# Minibinder design against 7,8-dihydroneopterin aldolase

The target is 7,8-dihydroneopterin aldolase from a Vulcanimicrobiota bacterium.

Target sequence: MDRITLRGVRAYGRHGYAAAERERRQVFAIDLSAEIDLRGAASSDDLSQTMDYASLHARLVHVVASTSYALLERLAADLLDAVFDDRRVVSAELTLSKPGILDGATPSVTLERFNPRYEAP

Starting binder sequence: MTPLEKIRADLTRLSSMPKSPEKEKAKASLKKQLKEIRARGGNDSPDGKEALRQIVSLIAELQRQ

Structure prediction before any mutation:
Amino acid sequence: MDRITLRGVRAYGRHGYAAAERERRQVFAIDLSAEIDLRGAASSDDLSQTMDYASLHARLVHVVASTSYALLERLAADLLDAVFDDRRVVSAELTLSKPGILDGATPSVTLERFNPRYEAP
Amino acid sequence: MTPLEKIRADLTRLSSMPKSPEKEKAKASLKKQLKEIRARGGNDSPDGKEALRQIVSLIAELQRQ
């Protein structure tokens, strides 16, 4: 199955287990890989037959900015839900991290999910 | 009984199981079977598209268990 990837997304938000962490904006990094049939876009050069990566980037940044959660897993689930608004997406893998927050170490979570709203074209 | 019908029946039985290592093993086994069926398919016929839709729906439901 064909895939679209978006790597190295930087987004700012207020997330963390400690309440003080949720009072400050912090940087988060997102890597996304999504399965989607790209044969139509590849043959037609038509943006409507693929995911618009600029729009996708904006939606991911918005989710991070507009929510506040304790767990990376919870934020990552919301990010995947935003990806799955596109019903052509079959599945996605998303990695969410807080760069360097543990004395230079980077905690991260990777979620792989199939889209419950998938509709075959 | 087709392979997808058998998996659907197994999923129904799995959904009544309490959280346990046995449930997690059963979920992993069903997910693997669905991925294998998906790997053998891939035609654009109406039957092939419907099979993919059912496979994706079943995996998504397993994720909720």

Every structure and outcome here reflects a computed picture of the interface, and none comes from an experiment.

## 1. R38M/N43H/Q63E

R38M/N43H/Q63E is predicted to boost binding over the starting design and becomes the baseline for the next mutant. In binder helix 2, position 38 trades a salt bridge with target E35 for nonpolar contact with target M1 and V90, which plausibly suits methionine. Loop residue H43 grazes target R39. In helix 3, E63 keeps glutamine's contacts with target R113 and F114, including a hydrogen bond to the F114 backbone. Binder K31 and L34 also reach F114, and binder K35 meets target E35. No single substitution can be credited.

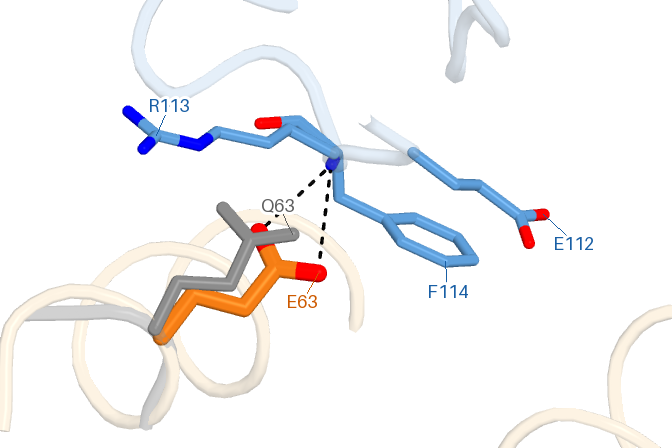
Q63E beside target E112, R113 and F114, with the old side chain in gray, the new one in orange and target residues in blue. Here and below, any dashes link polar atoms that lie close in one sampled model; the text follows the consensus of the predictions, so the two can differ.

## 2. A39Y/D44R/V56K

Predicted affinity falls sharply with A39Y/D44R/V56K, and the baseline stays. The mutant cannot be placed reliably on the target. Binder A39 only brushed target M1, D44 formed a salt bridge with target R39, and V56 lay against target F114 and Y118. Arginine facing arginine, or lysine against aromatic rings where valine sat, could each be responsible.

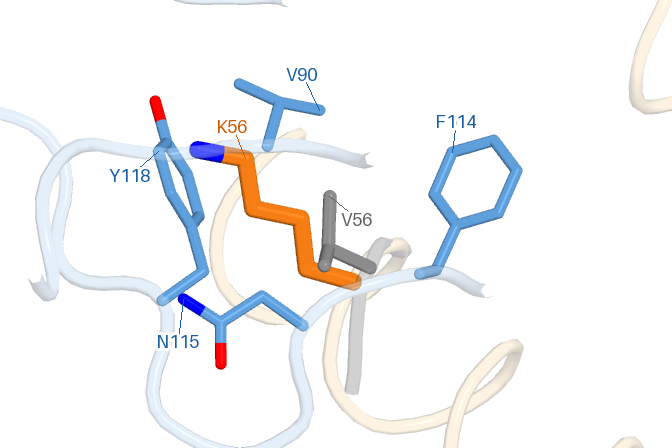
V56K laid onto the baseline pose, with target V90, F114, N115 and Y118.

## 3. K6R/M17E/M38E

K6R/M17E/M38E is predicted to diminish binding greatly and is dropped. No dependable binding geometry emerges. Binder K6 and M17 had no lasting target contact, so suspicion falls on M38E, which brings a carboxylate to the nonpolar side chains of target M1 and V90.

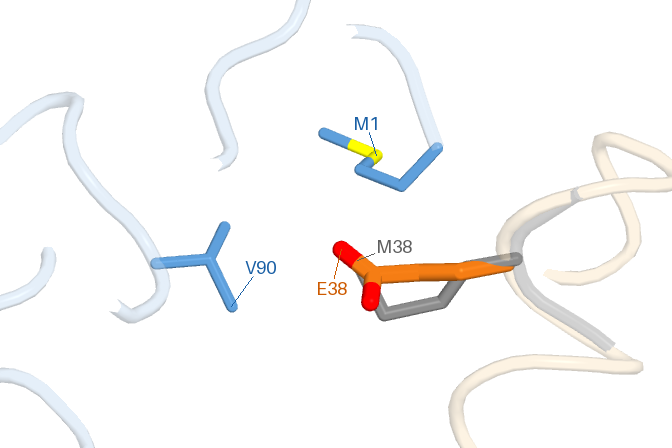
M38E superimposed on the baseline pose, with target M1 and V90.

## 4. K25R

With K25R, predicted affinity is essentially unchanged, so the baseline keeps lysine. Neither side chain at this helix 2 position engages the target consistently, and the positive charge is preserved.

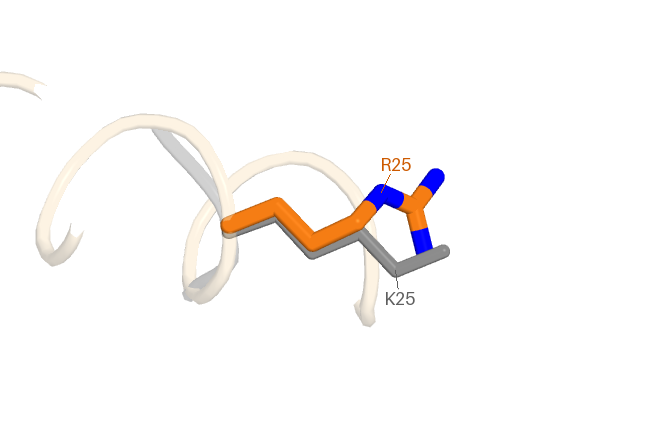
K25R, with no target residue near enough to draw.

## 5. K27L

Predicted affinity rises with K27L, which joins the baseline. The contacts do not explain the gain, since neither residue holds on to the target. Leucine might stabilize binder helix 2, but that is conjecture.

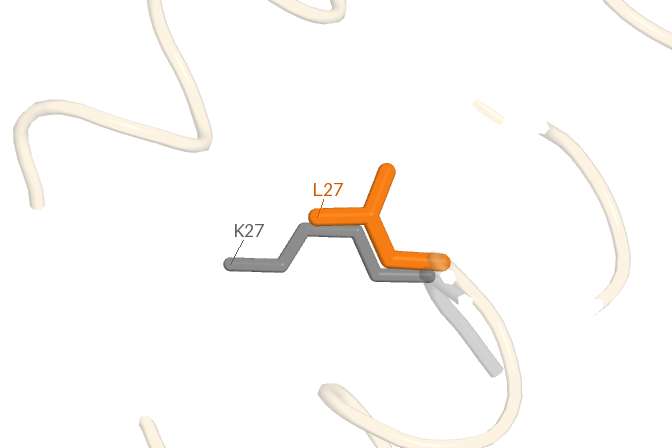
K27L, with no target residue within drawing range.

## 6. K49R/E63D/R64L

K49R/E63D/R64L, all in helix 3, is predicted to diminish binding and is not kept. Binder K49 rested against target A120, whereas arginine only skims A120 and P121. The shorter D63 retains contact with target R113 and the hydrogen bond to the F114 backbone, but no longer nestles against F114. L64 gives up arginine's faint contact with target P116. These small losses may add up.

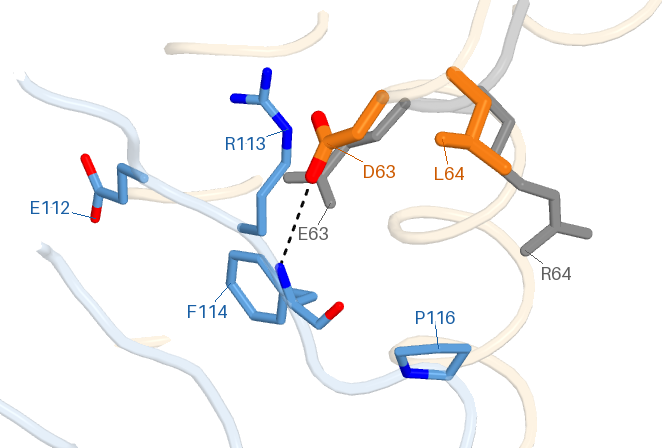
E63D and R64L with target E112, R113, F114 and P116.

## 7. K35L/M38A/A60G

For K35L/M38A/A60G, predicted affinity falls steeply, and the baseline stands. The position of the bound mutant is uncertain. Binder K35 lay along target F114 and formed salt bridges with target E35 and E112, which leucine cannot make. Alanine at 38 offers much less surface to target M1 and V90. Glycine at 60 removes the methyl group that met target P116 and may loosen helix 3.

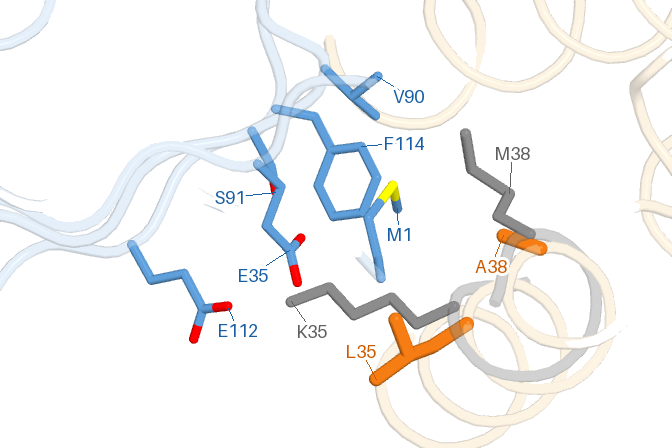
K35L and M38A laid onto the baseline pose, with target M1, E35, V90, S91, E112 and F114.

## 8. E63I

E63I is predicted to diminish binding severely and is discarded. Isoleucine still touches target R113 and F114, but the hydrogen bond to the F114 backbone disappears. Binder L34 and K35 also lose F114. New contacts from binder A60 to F114 and from K49 to the target P121 backbone do not compensate. Position 63 appears to need a polar tip.

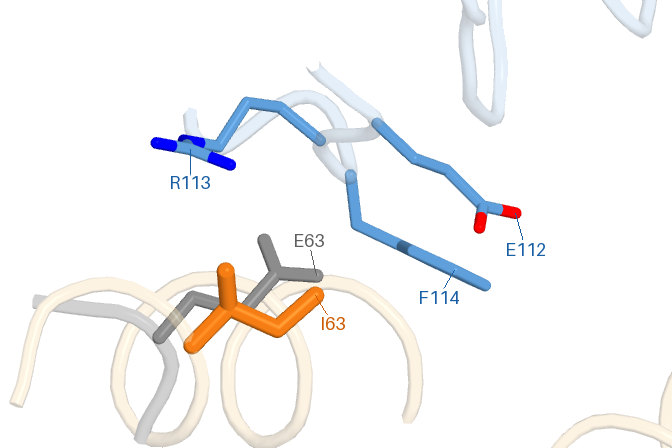
E63I next to target E112, R113 and F114.

## 9. I59V

I59V leaves predicted affinity about level, and isoleucine stays. Both side chains reach from helix 3 to target F114, so being one carbon smaller seems tolerable in this baseline.

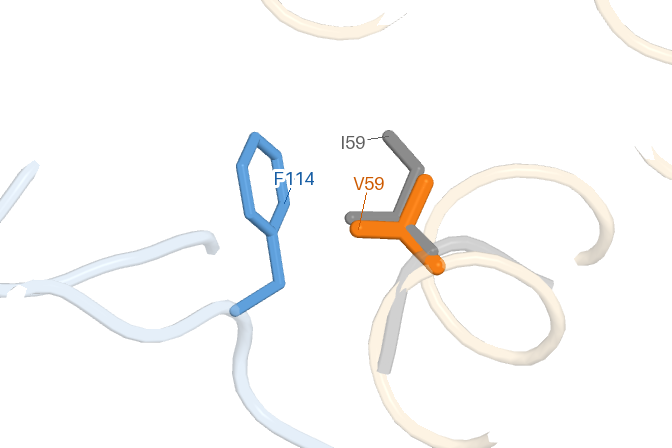
I59V beside target F114.

## 10. D44S

Predicted affinity falls with D44S, so the baseline keeps aspartate. Serine in this binder loop replaces the salt bridge to target R39 with a hydrogen bond. It also removes a negative charge near target D37, but the ion pair is apparently worth more than that relief.

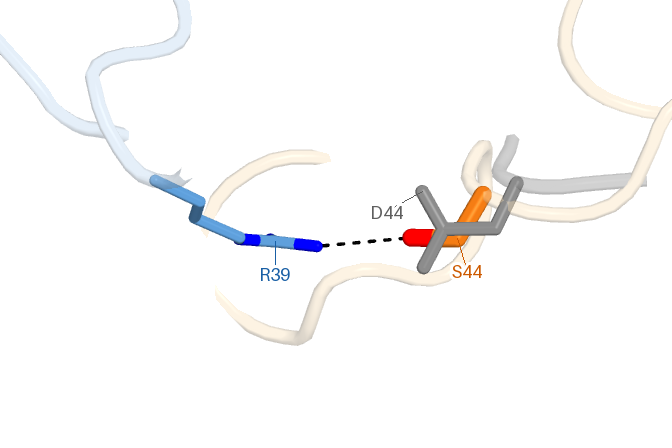
D44S with target R39.

## 11. L34F

L34F is predicted to boost binding and is carried forward. Like leucine, phenylalanine extends from helix 2 to target F114, and its broad ring may fit the aromatic neighbor better. Elsewhere, binder K49 gains a hydrogen bond to the target P121 backbone while binder L52 loses target Y118, so the effect may not be purely local.

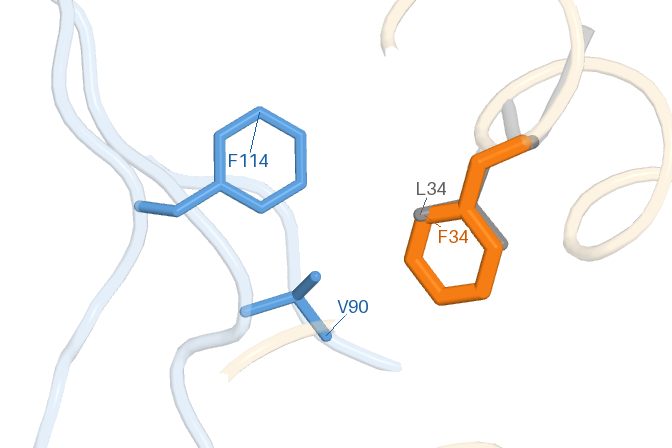
L34F with target V90 and F114.

## 12. K35H/V56H/I59F

K35H/V56H/I59F brings a large fall in predicted affinity and is set aside. No convincing complex is modelled. All three original binder residues touched target F114, and V56 also met target Y118. Rings in their place could crowd F114, while the shorter, mostly neutral H35 is unlikely to preserve the salt bridges to target E35 and E112.

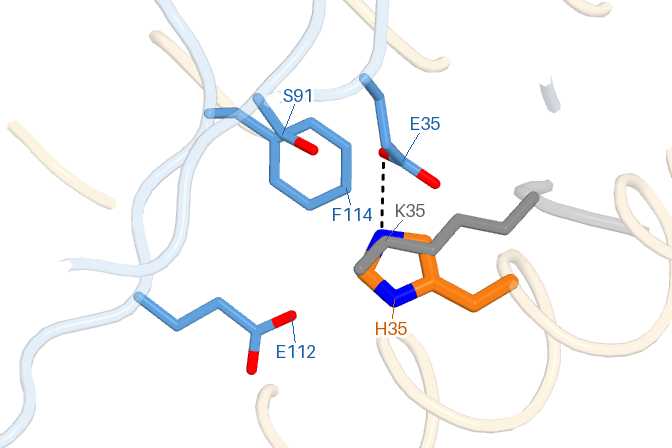
K35H with target E35, S91, E112 and F114.

## 13. K19D/M38Q/E63Q

Predicted affinity falls heavily for K19D/M38Q/E63Q, leaving the baseline in place. The mutant finds no well-defined placement. Binder loop residue K19 had no regular target contact, and Q63 made the same contacts as glutamate in the starting design. A polar amide at 38, facing target M1 and V90, is therefore the likeliest cause, though it is not isolated.

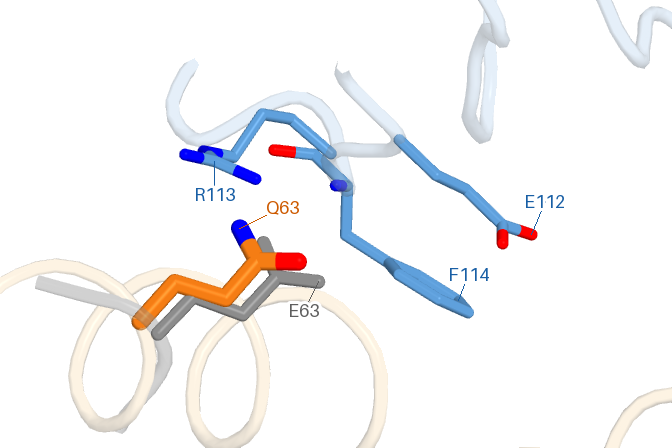
E63Q near target E112, R113 and F114.

## 14. K31L/R53L/E63L

K31L/R53L/E63L is predicted to diminish binding markedly and is not adopted. How it would sit on the target is unresolved. Binder K31 leaned on target F114, and R53 only grazed target Y118. Leucine at 63 cannot supply a side-chain hydrogen bond to the F114 backbone, echoing E63I, although the other substitutions may contribute.

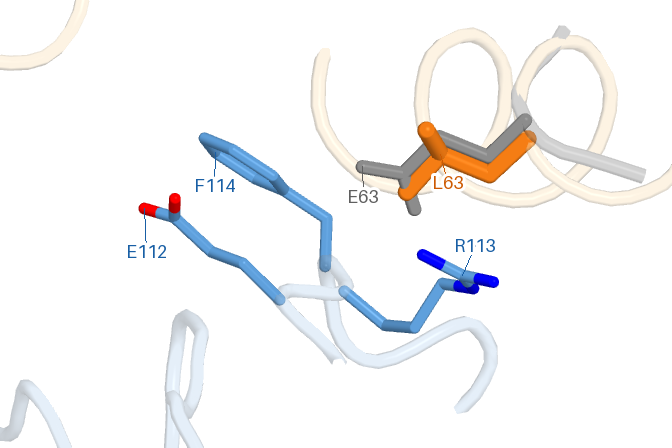
E63L overlaid on the baseline pose, with target E112, R113 and F114.

## 15. I59V

On the baseline that now carries F34, I59V makes predicted affinity fall sharply, and isoleucine is retained. Valine still touches target F114, but other contacts shift. Binder F34 gains target V90 as M38 loses it, L52 regains target Y118, and K49 loses target A120. The same substitution was neutral alongside L34, which suggests that positions 34 and 59 fit around F114 jointly.

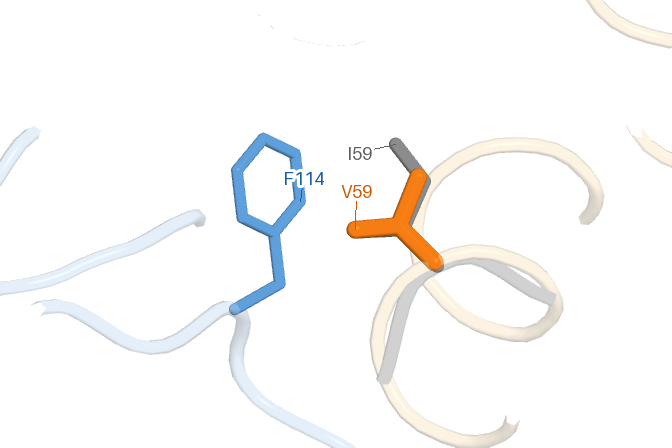
I59V in the F34 background, beside target F114.

## 16. M38I

M38I is predicted to diminish binding substantially, so methionine remains. Isoleucine keeps target M1 but loses V90. Binder K49 also lets go of target A120 and the P121 backbone, while L52 picks up target Y118. Nonpolar character alone seems insufficient at 38, where methionine's length and flexibility probably matter.

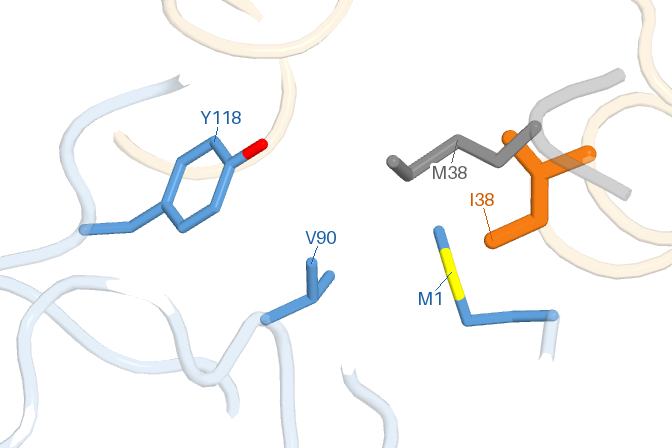
M38I with target M1, V90 and Y118.

## 17. A60L

With A60L, predicted affinity falls a long way, and the baseline is unchanged. The mutant has no trustworthy docked arrangement. Binder A60 sat against target F114 and P116, in a space that is probably too tight for leucine.

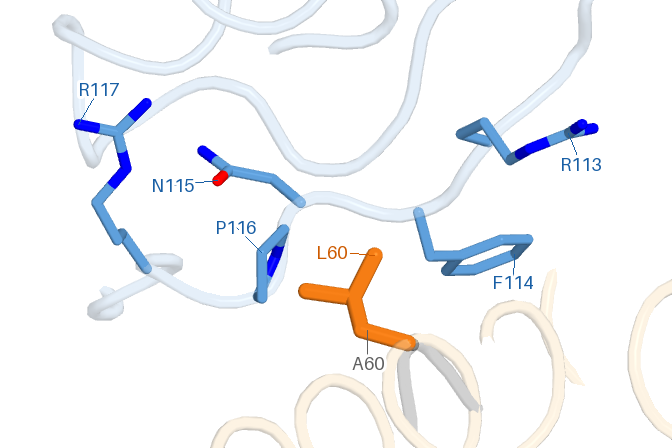
A60L laid onto the baseline pose, with target R113, F114, N115, P116 and R117.

## Final design and what the target wants

The best design is mutant 11, which carries K27L/L34F/R38M/N43H/Q63E. It is predicted to bind far better than the starting design, and its interface is modelled with confidence.

Final binder sequence: MTPLEKIRADLTRLSSMPKSPEKEKALASLKKQFKEIMARGGHDSPDGKEALRQIVSLIAELERQ

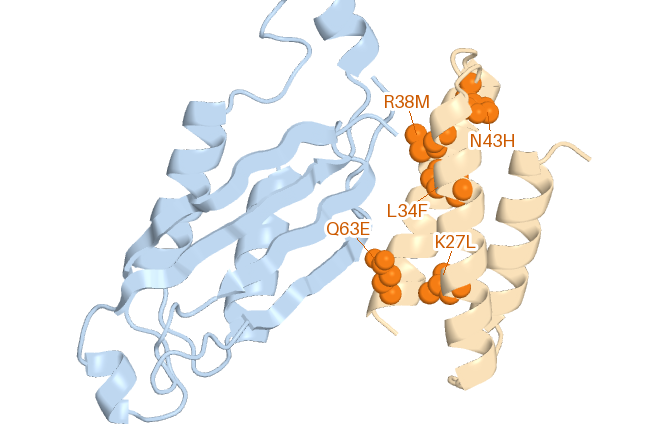
The final complex, with the target in pale blue, the binder in pale orange and side chains that differ from the start as orange spheres.

The predictions favor a close-fitting cradle around target F114, formed by binder K31, F34 and K35 in helix 2 and V56, I59, A60 and E63 in helix 3. They prefer an aromatic ring at 34, paired with isoleucine at 59, and a small side chain at 60 beside target P116. Valine at 56 also covers target Y118, and methionine at 38 spans target M1 and V90.

Around this core, the predictions favor an acid at 44 for target R39 and a polar residue at 63, such as glutamate, that hydrogen bonds to the F114 backbone. Lysine at 35 pairs with target E35 and E112, and lysine at 49 meets target A120 and P121, though neither is tested alone. Leucine at 27 helps without a lasting target contact.

The clearest substitutions to avoid are isoleucine at 38 or 63, leucine at 60, serine at 44, and valine at 59 when F34 is present. Polar residues at 38 or 56 and a positive charge at 44 also look unfavorable, but that evidence comes only from combined substitutions.